Mutations in a minibinder against a Paenibacillus ATPase

The target is an ATPase from Paenibacillus, possibly a single domain of it.

Target sequence: MTKQEIVNRLLSLPKEIAVAEESLLQASMQLVSAKEVLQQKEDDLLLGNKIDGKNAEIRAAQMRQNTVSEREILTDNELNLRNEAARLGKCRDELRALQAVSSLLKGDVA

Starting binder sequence: MSESERERFRLGFRVFAELYAGVEDPDLRAKIRLAWQIAVREGSPADFLAYARERAGVSDEELAELERLAEEYYEARR

This is the structural model for those sequences.
Amino acid sequence: MTKQEIVNRLLSLPKEIAVAEESLLQASMQLVSAKEVLQQKEDDLLLGNKIDGKNAEIRAAQMRQNTVSEREILTDNELNLRNEAARLGKCRDELRALQAVSSLLKGDVA
Amino acid sequence: MSESERERFRLGFRVFAELYAGVEDPDLRAKIRLAWQIAVREGSPADFLAYARERAGVSDEELAELERLAEEYYEARR
Repeated sequence: MTKQEIVNRLLSLPKEIAVAEESLLQASMQLVSAKEVLQQKEDDLLLGNKIDGKNAEIRAAQMRQNTVSEREILTDNELNLRNEAARLGKCRDELRALQAVSSLLKGDVA
Repeated sequence: MSESERERFRLGFRVFAELYAGVEDPDLRAKIRLAWQIAVREGSPADFLAYARERAGVSDEELAELERLAEEYYEARR
């Protein structure tokens, strides 16, 4: 990577970090919504007497069976949140690395 | 984000989740999810069905069925 490439990347990274921060916020809101949707489905099943197994173990299995799609959405959003956090971390790590390289290059001149 | 924008996001997500749960075809489920992701990125989550045909490959017939299911969801929740 040339000095000009380092300069250009340092100038572009703050905007990319801001975009990644916004994406992380949206991923967090989607996760909250996915939890709310699952809870609403569980409440509807209980209030509608759809969970009638003879013991707690069987009732838990019934709940899992009747909430497959809602749990898929929740799991996908949990993974997406982790991915967005990792993406943001990579941008911040790159910024720190390029700042360190810039300091090293300035020191070579001095 | 404003409280109004958060409420629209919540309502859009509920419709998305209901459609996703109500459709069994895995290809259509994937298209619904893609349309939702695009709509959130574009800042229009309540209108995600508009992205379904244009950006996610949902046919006119599939879109009509999704819109019918969405209306059915709103009727059930009155």

All structures are computed, and every reported effect on binding is a prediction from them, not a measurement.

The first step concerns Phe13Met, and predicted binding worsens. On the binder's first helix, Phe13 lies against the target's Gln30, Ser33, Ala34, Val37 and Ile73. The variant has no reliable docking position, perhaps because flexible methionine fills this patch less firmly in these surroundings.

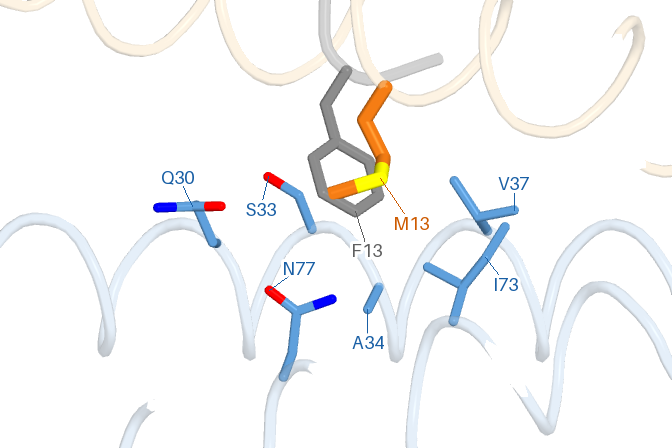
Phe13Met near target Ala34, Val37 and Ile73, with old side chains gray, new ones orange and target residues blue. Here and below, any dashes link polar atoms that lie close in one sampled model; the text follows the consensus of the predictions, so the two can differ.

What Phe9Leu does to predicted binding is weaken it. Phe9, one turn earlier, rests on target Met29 and Gln30. Leucine is hydrophobic but smaller, and its contacts are unknown because the complex is uncertain.

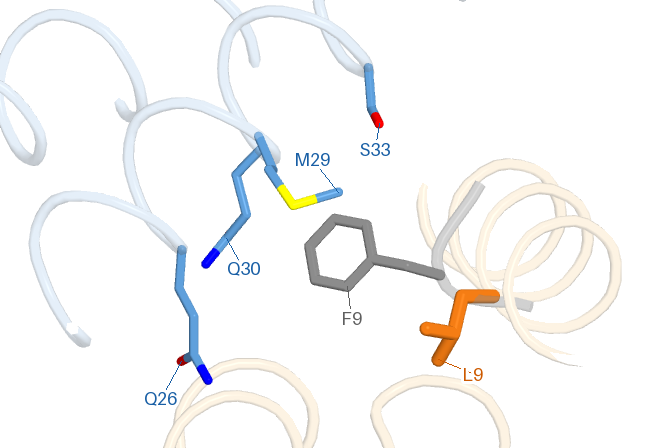
Phe9Leu, overlaid on the baseline pose, near target Met29 and Gln30.

If Phe13Met and Phe16Leu are tested together, they should come out far behind the baseline. No dependable complex emerges. Phe16 has no consistent target contact, yet the loss exceeds that from Phe13Met alone, suggesting an indirect role.

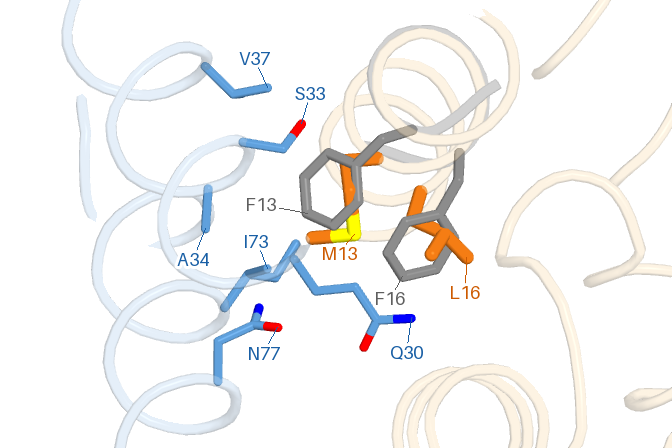
Phe13Met with Phe16Leu, near target Ala34, Val37 and Ile73.

Phe13Gln leaves a much weaker predicted binder, with no settled pose. A polar amide probably suits the target's Ala34, Val37 and Ile73 poorly, since these nonpolar side chains cannot replace its hydrogen bonds to water.

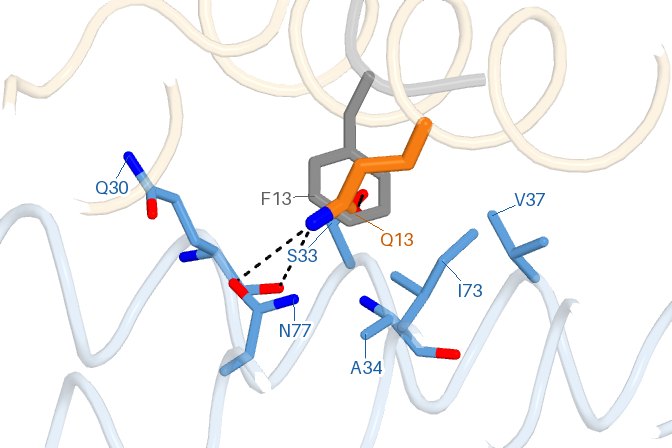
Phe13Gln near target Ala34, Val37 and Ile73.

For Leu11Ala, Val23Ser and Tyr74Trp, the bottom line is much poorer predicted binding. These binder positions, in the first helix, a loop and the fourth helix, make no lasting target contact, so contacts do not explain the loss.

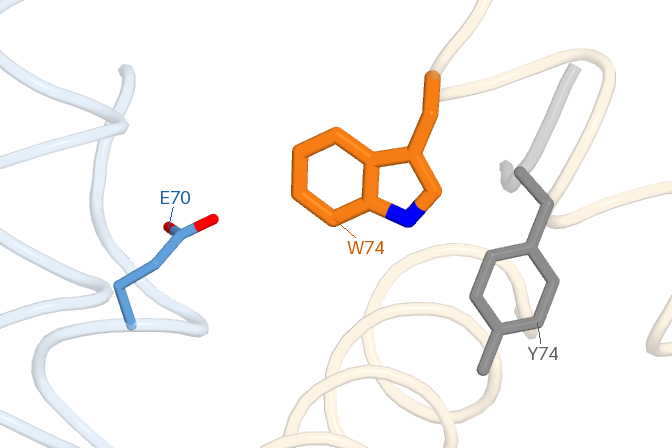
Tyr74Trp, overlaid on the baseline pose, near target Glu70.

The next step concerns Ala17Val, Ala21Asp and Arg77Lys, and predicted binding worsens sharply. In the baseline, Ala17 meets target Val37, Ala21 grazes target Ser69 and Glu70, and Arg77 pairs with target Asp44. The variant's placement is uncertain. Valine may crowd the interface, or aspartate may repel Glu70, but neither effect is isolated.

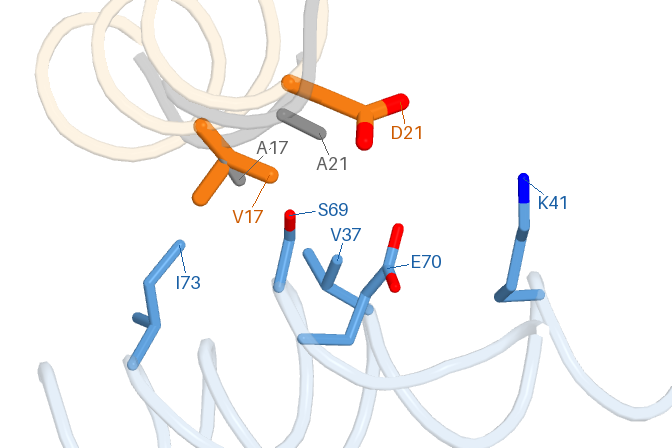
Ala17Val and Ala21Asp near target Val37, Ser69 and Glu70.

What Tyr20Gln and Arg33Gln do to predicted binding is weaken it greatly. Tyr20 covers target Ile73, and Arg33, on the binder's second helix, forms a salt bridge with target Asp76. The glutamines remove both a ring and a positive charge, and either loss could explain why docking becomes unreliable.

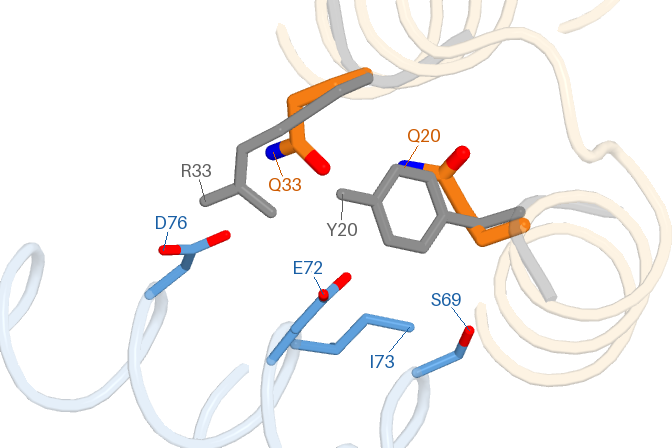
Tyr20Gln and Arg33Gln, overlaid on the baseline pose, near target Ile73 and Asp76.

If Phe16Leu is tested alone, it should finish far behind the baseline. The pose is again unresolved. With no regular target contact to lose, the binder's ring may matter for supporting its own helices.

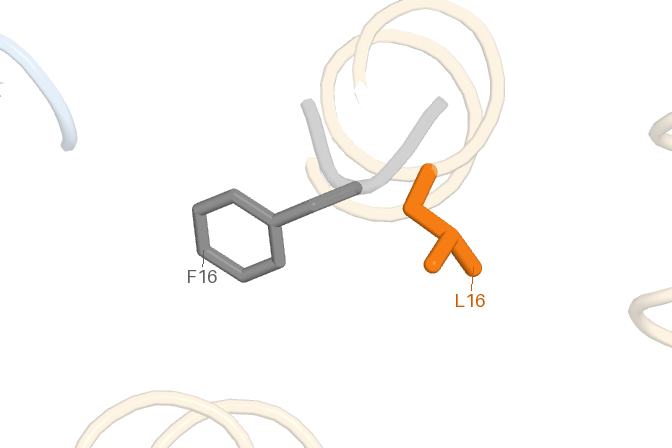
Phe16Leu, overlaid on the baseline pose, with no target residue close enough to draw.

Ala21Ser with Glu24Ser leaves a stronger predicted binder, which becomes the baseline. Where Ala21 only brushed the target, the serine hydroxyl forms a hydrogen bond with target Glu70. Binder loop position 24 makes no stable contact before or after. The new bond is a plausible cause, although removing a negative charge could also help.

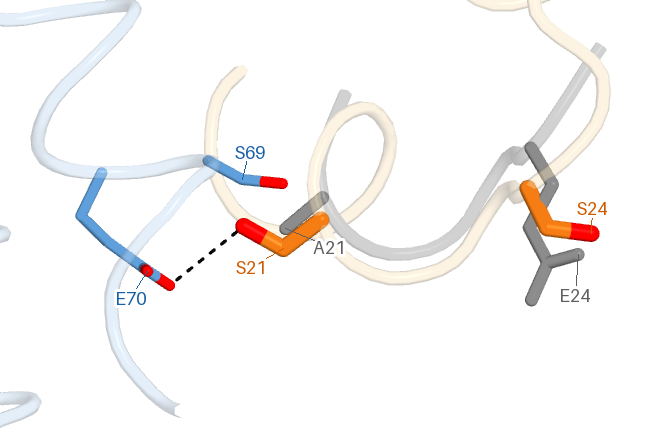
Ala21Ser and Glu24Ser near target Ser69 and Glu70.

For Phe13Met on this baseline, the bottom line is poorer predicted binding. Methionine keeps most of the ring's contacts but misses target Val37. Binder Arg6 gains contact with target Met29, while binder Ser21 and Trp36 lose their hydrogen bonds to target Glu70 and Gln30, suggesting a shifted fit.

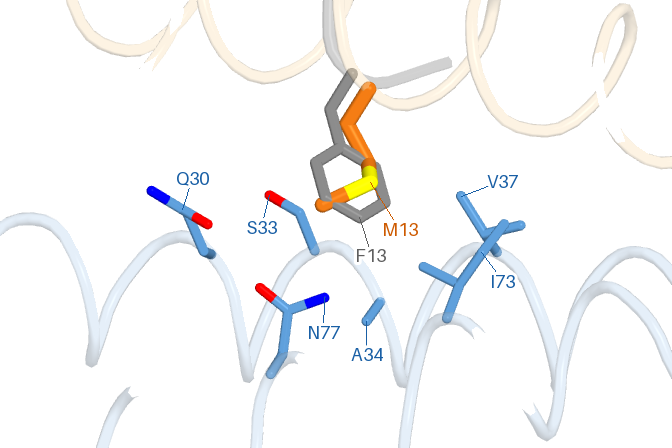
Phe13Met near target Gln30, Val37 and Ile73.

Phe9Leu is the next mutation, and predicted binding improves, so it is retained. Leucine preserves the packing against target Met29 and Gln30, while binder Met1 reaches target Gln26 and binder Arg6 reaches Met29. The smaller side chain may let this end of the helix settle closer. The same mutation lost before the serines were added, so its effect appears to depend on context.

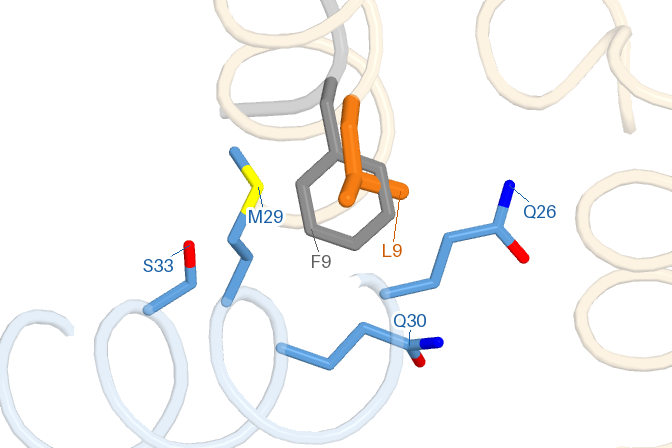
Phe9Leu near target Gln26, Met29 and Gln30.

What Met1His and Phe16Trp do to predicted binding is weaken it severely. Binder Met1 lies along target Leu25, Gln26 and Met29, and Phe16 now touches target Ile73. Histidine is more polar and tryptophan bulkier, but without a trustworthy complex neither can be singled out.

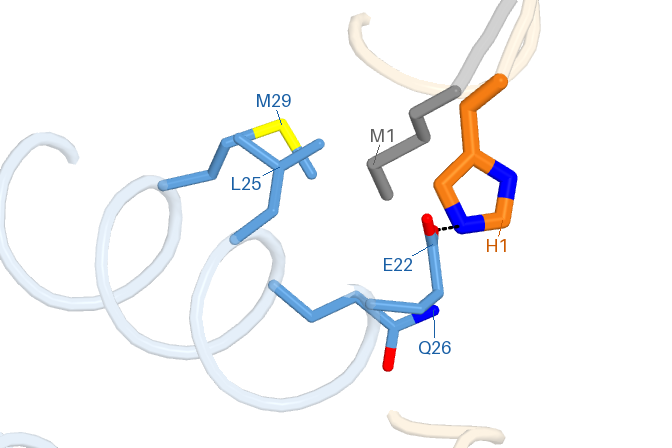
Met1His near target Leu25, Gln26 and Met29.

If Arg6Trp, Phe13Ile and Arg14Asn are tested, they should fall far behind the baseline. Arg6 contacts target Met29, Phe13 spans the central patch, and Arg14 skims target Glu36 and Val37. No clear pose results. Branched isoleucine may fit the patch badly, though the two lost positive charges could also contribute.

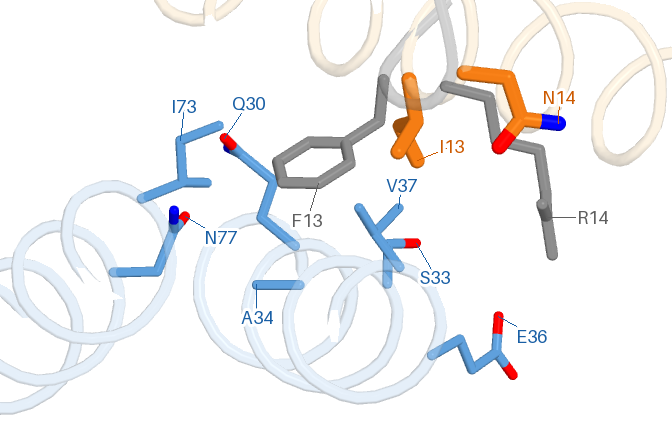
Phe13Ile and Arg14Asn, overlaid on the baseline pose, near target Glu36, Val37 and Ile73.

Arg33Lys leaves a stronger predicted binder and is carried forward. Arginine paired with target Asp76, whereas lysine bridges both Glu72 and Asp76, and binder Tyr20 gains packing against Glu72. Its compact charged tip may fit better between these acids.

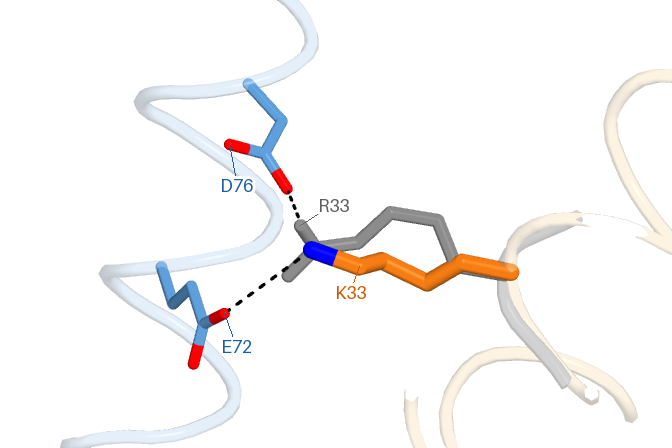
Arg33Lys near target Glu72 and Asp76.

For Ala17Val and Ser21Leu, the bottom line is much poorer predicted binding, with no secure placement. Valine adds bulk beside target Val37, and leucine removes the hydroxyl bonded to target Glu70. Both variants containing Val17 fare badly, consistent with limited room, though neither tests it alone.

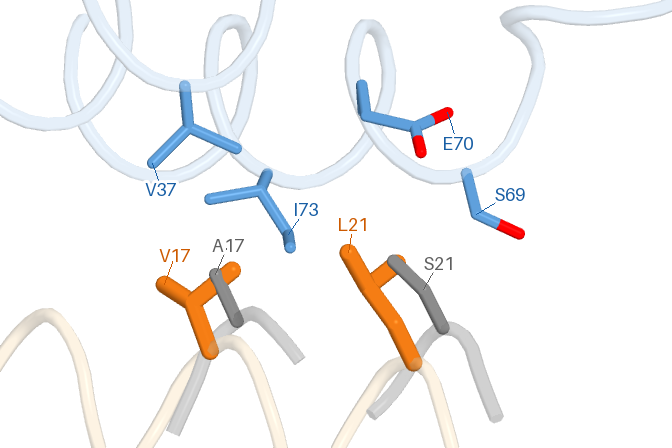
Ala17Val and Ser21Leu near target Val37, Ser69 and Glu70.

The following step concerns Leu9Phe, Arg14Phe and Ser21Ala, and predicted binding worsens. Phe9 still meets target Met29 and Gln30, but Phe14 loses the salt bridge that arginine now makes with target Glu36, and Ala21 cannot hydrogen-bond to Glu70. Binder Met1 and Arg6 also lose some packing. The polar losses plausibly contribute.

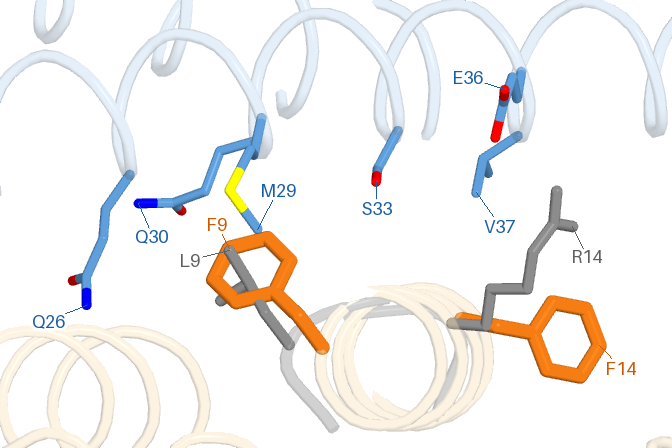
Leu9Phe and Arg14Phe near target Met29, Gln30 and Glu36.

What Arg10Lys, Phe13Met and Tyr20Leu do to predicted binding is strengthen it, and all three enter the baseline. Arg10 hardly reached target Ser33, whereas lysine lies along Ser33, Glu36 and Val37 and pairs with Glu36. Binder Arg6 also pairs with Glu36 as Arg14 releases it. Met13 gives up target Gln30 and Asn77 but holds Ser33, Ala34, Val37 and Ile73. Leu20 keeps Ile73 while losing tyrosine's hydrogen bond and packing with target Glu72. Since Phe13Met lost on its own earlier, the new surroundings may accommodate or offset it.

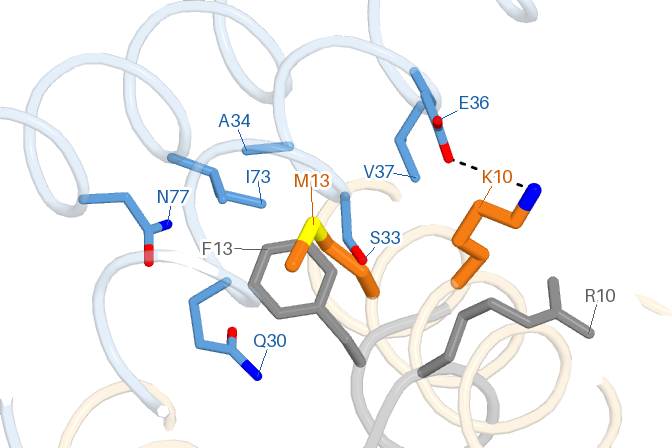
Arg10Lys and Phe13Met near target Ser33, Glu36, Val37 and Ile73.

If Met1Trp, Glu18Gly and Lys33Arg are tested, they should come out behind the baseline. Trp1 adds target Gln26 to its Met29 contact, and Arg33 keeps both of lysine's salt bridges, so bridging alone may not explain lysine's earlier advantage. Gly18 loses glutamate's bridge to target Lys41, though it also relieves a like-charge approach to Glu70, and binder Met13 leaves target Ile73. Glycine may also loosen the helix, but its effect is not isolated.

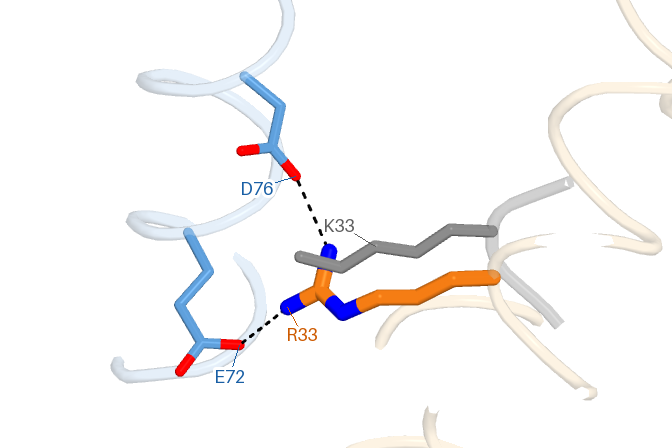
Lys33Arg near target Glu72 and Asp76.

The best design carries Phe9Leu, Arg10Lys, Phe13Met, Tyr20Leu, Ala21Ser, Glu24Ser and Arg33Lys. Its interface is confidently modelled, and its predicted binding is far better than that of the starting binder.

Final binder sequence: MSESERERLKLGMRVFAELLSGVSDPDLRAKIKLAWQIAVREGSPADFLAYARERAGVSDEELAELERLAEEYYEARR

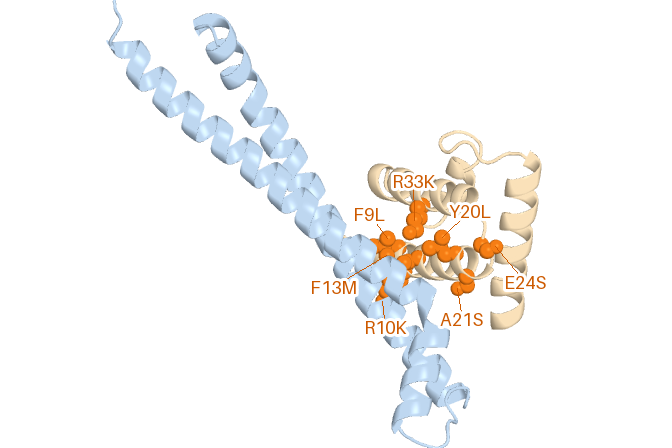
The final complex, with the target pale blue, the binder pale orange and side chains that differ from the start as orange spheres.

The predictions favor a hydrophobic strip along the binder's first helix: leucine at 9 against target Gln30 and Ser33, phenylalanine or, in the final combination, methionine at 13 over Ala34, Val37 and Ile73, and Phe16 and Leu20 against Ile73. They favor small residues near target Ser69 and Glu70, with alanine at binder position 17 and serine at 21, which in the final model hydrogen-bonds to Ser69.

Around this strip, the predictions favor complementary charges: binder Arg6 and Lys10 facing target Glu36, binder Arg29 and Lys33 facing target Glu72 and Asp76, and binder Glu18 facing target Lys41. They disfavor glutamine at binder position 13 and leucine at 16. On the weaker evidence of combined mutations, they also disfavor added bulk at 16 or 17, aspartate or leucine at 21, and removing charges that pair with the target.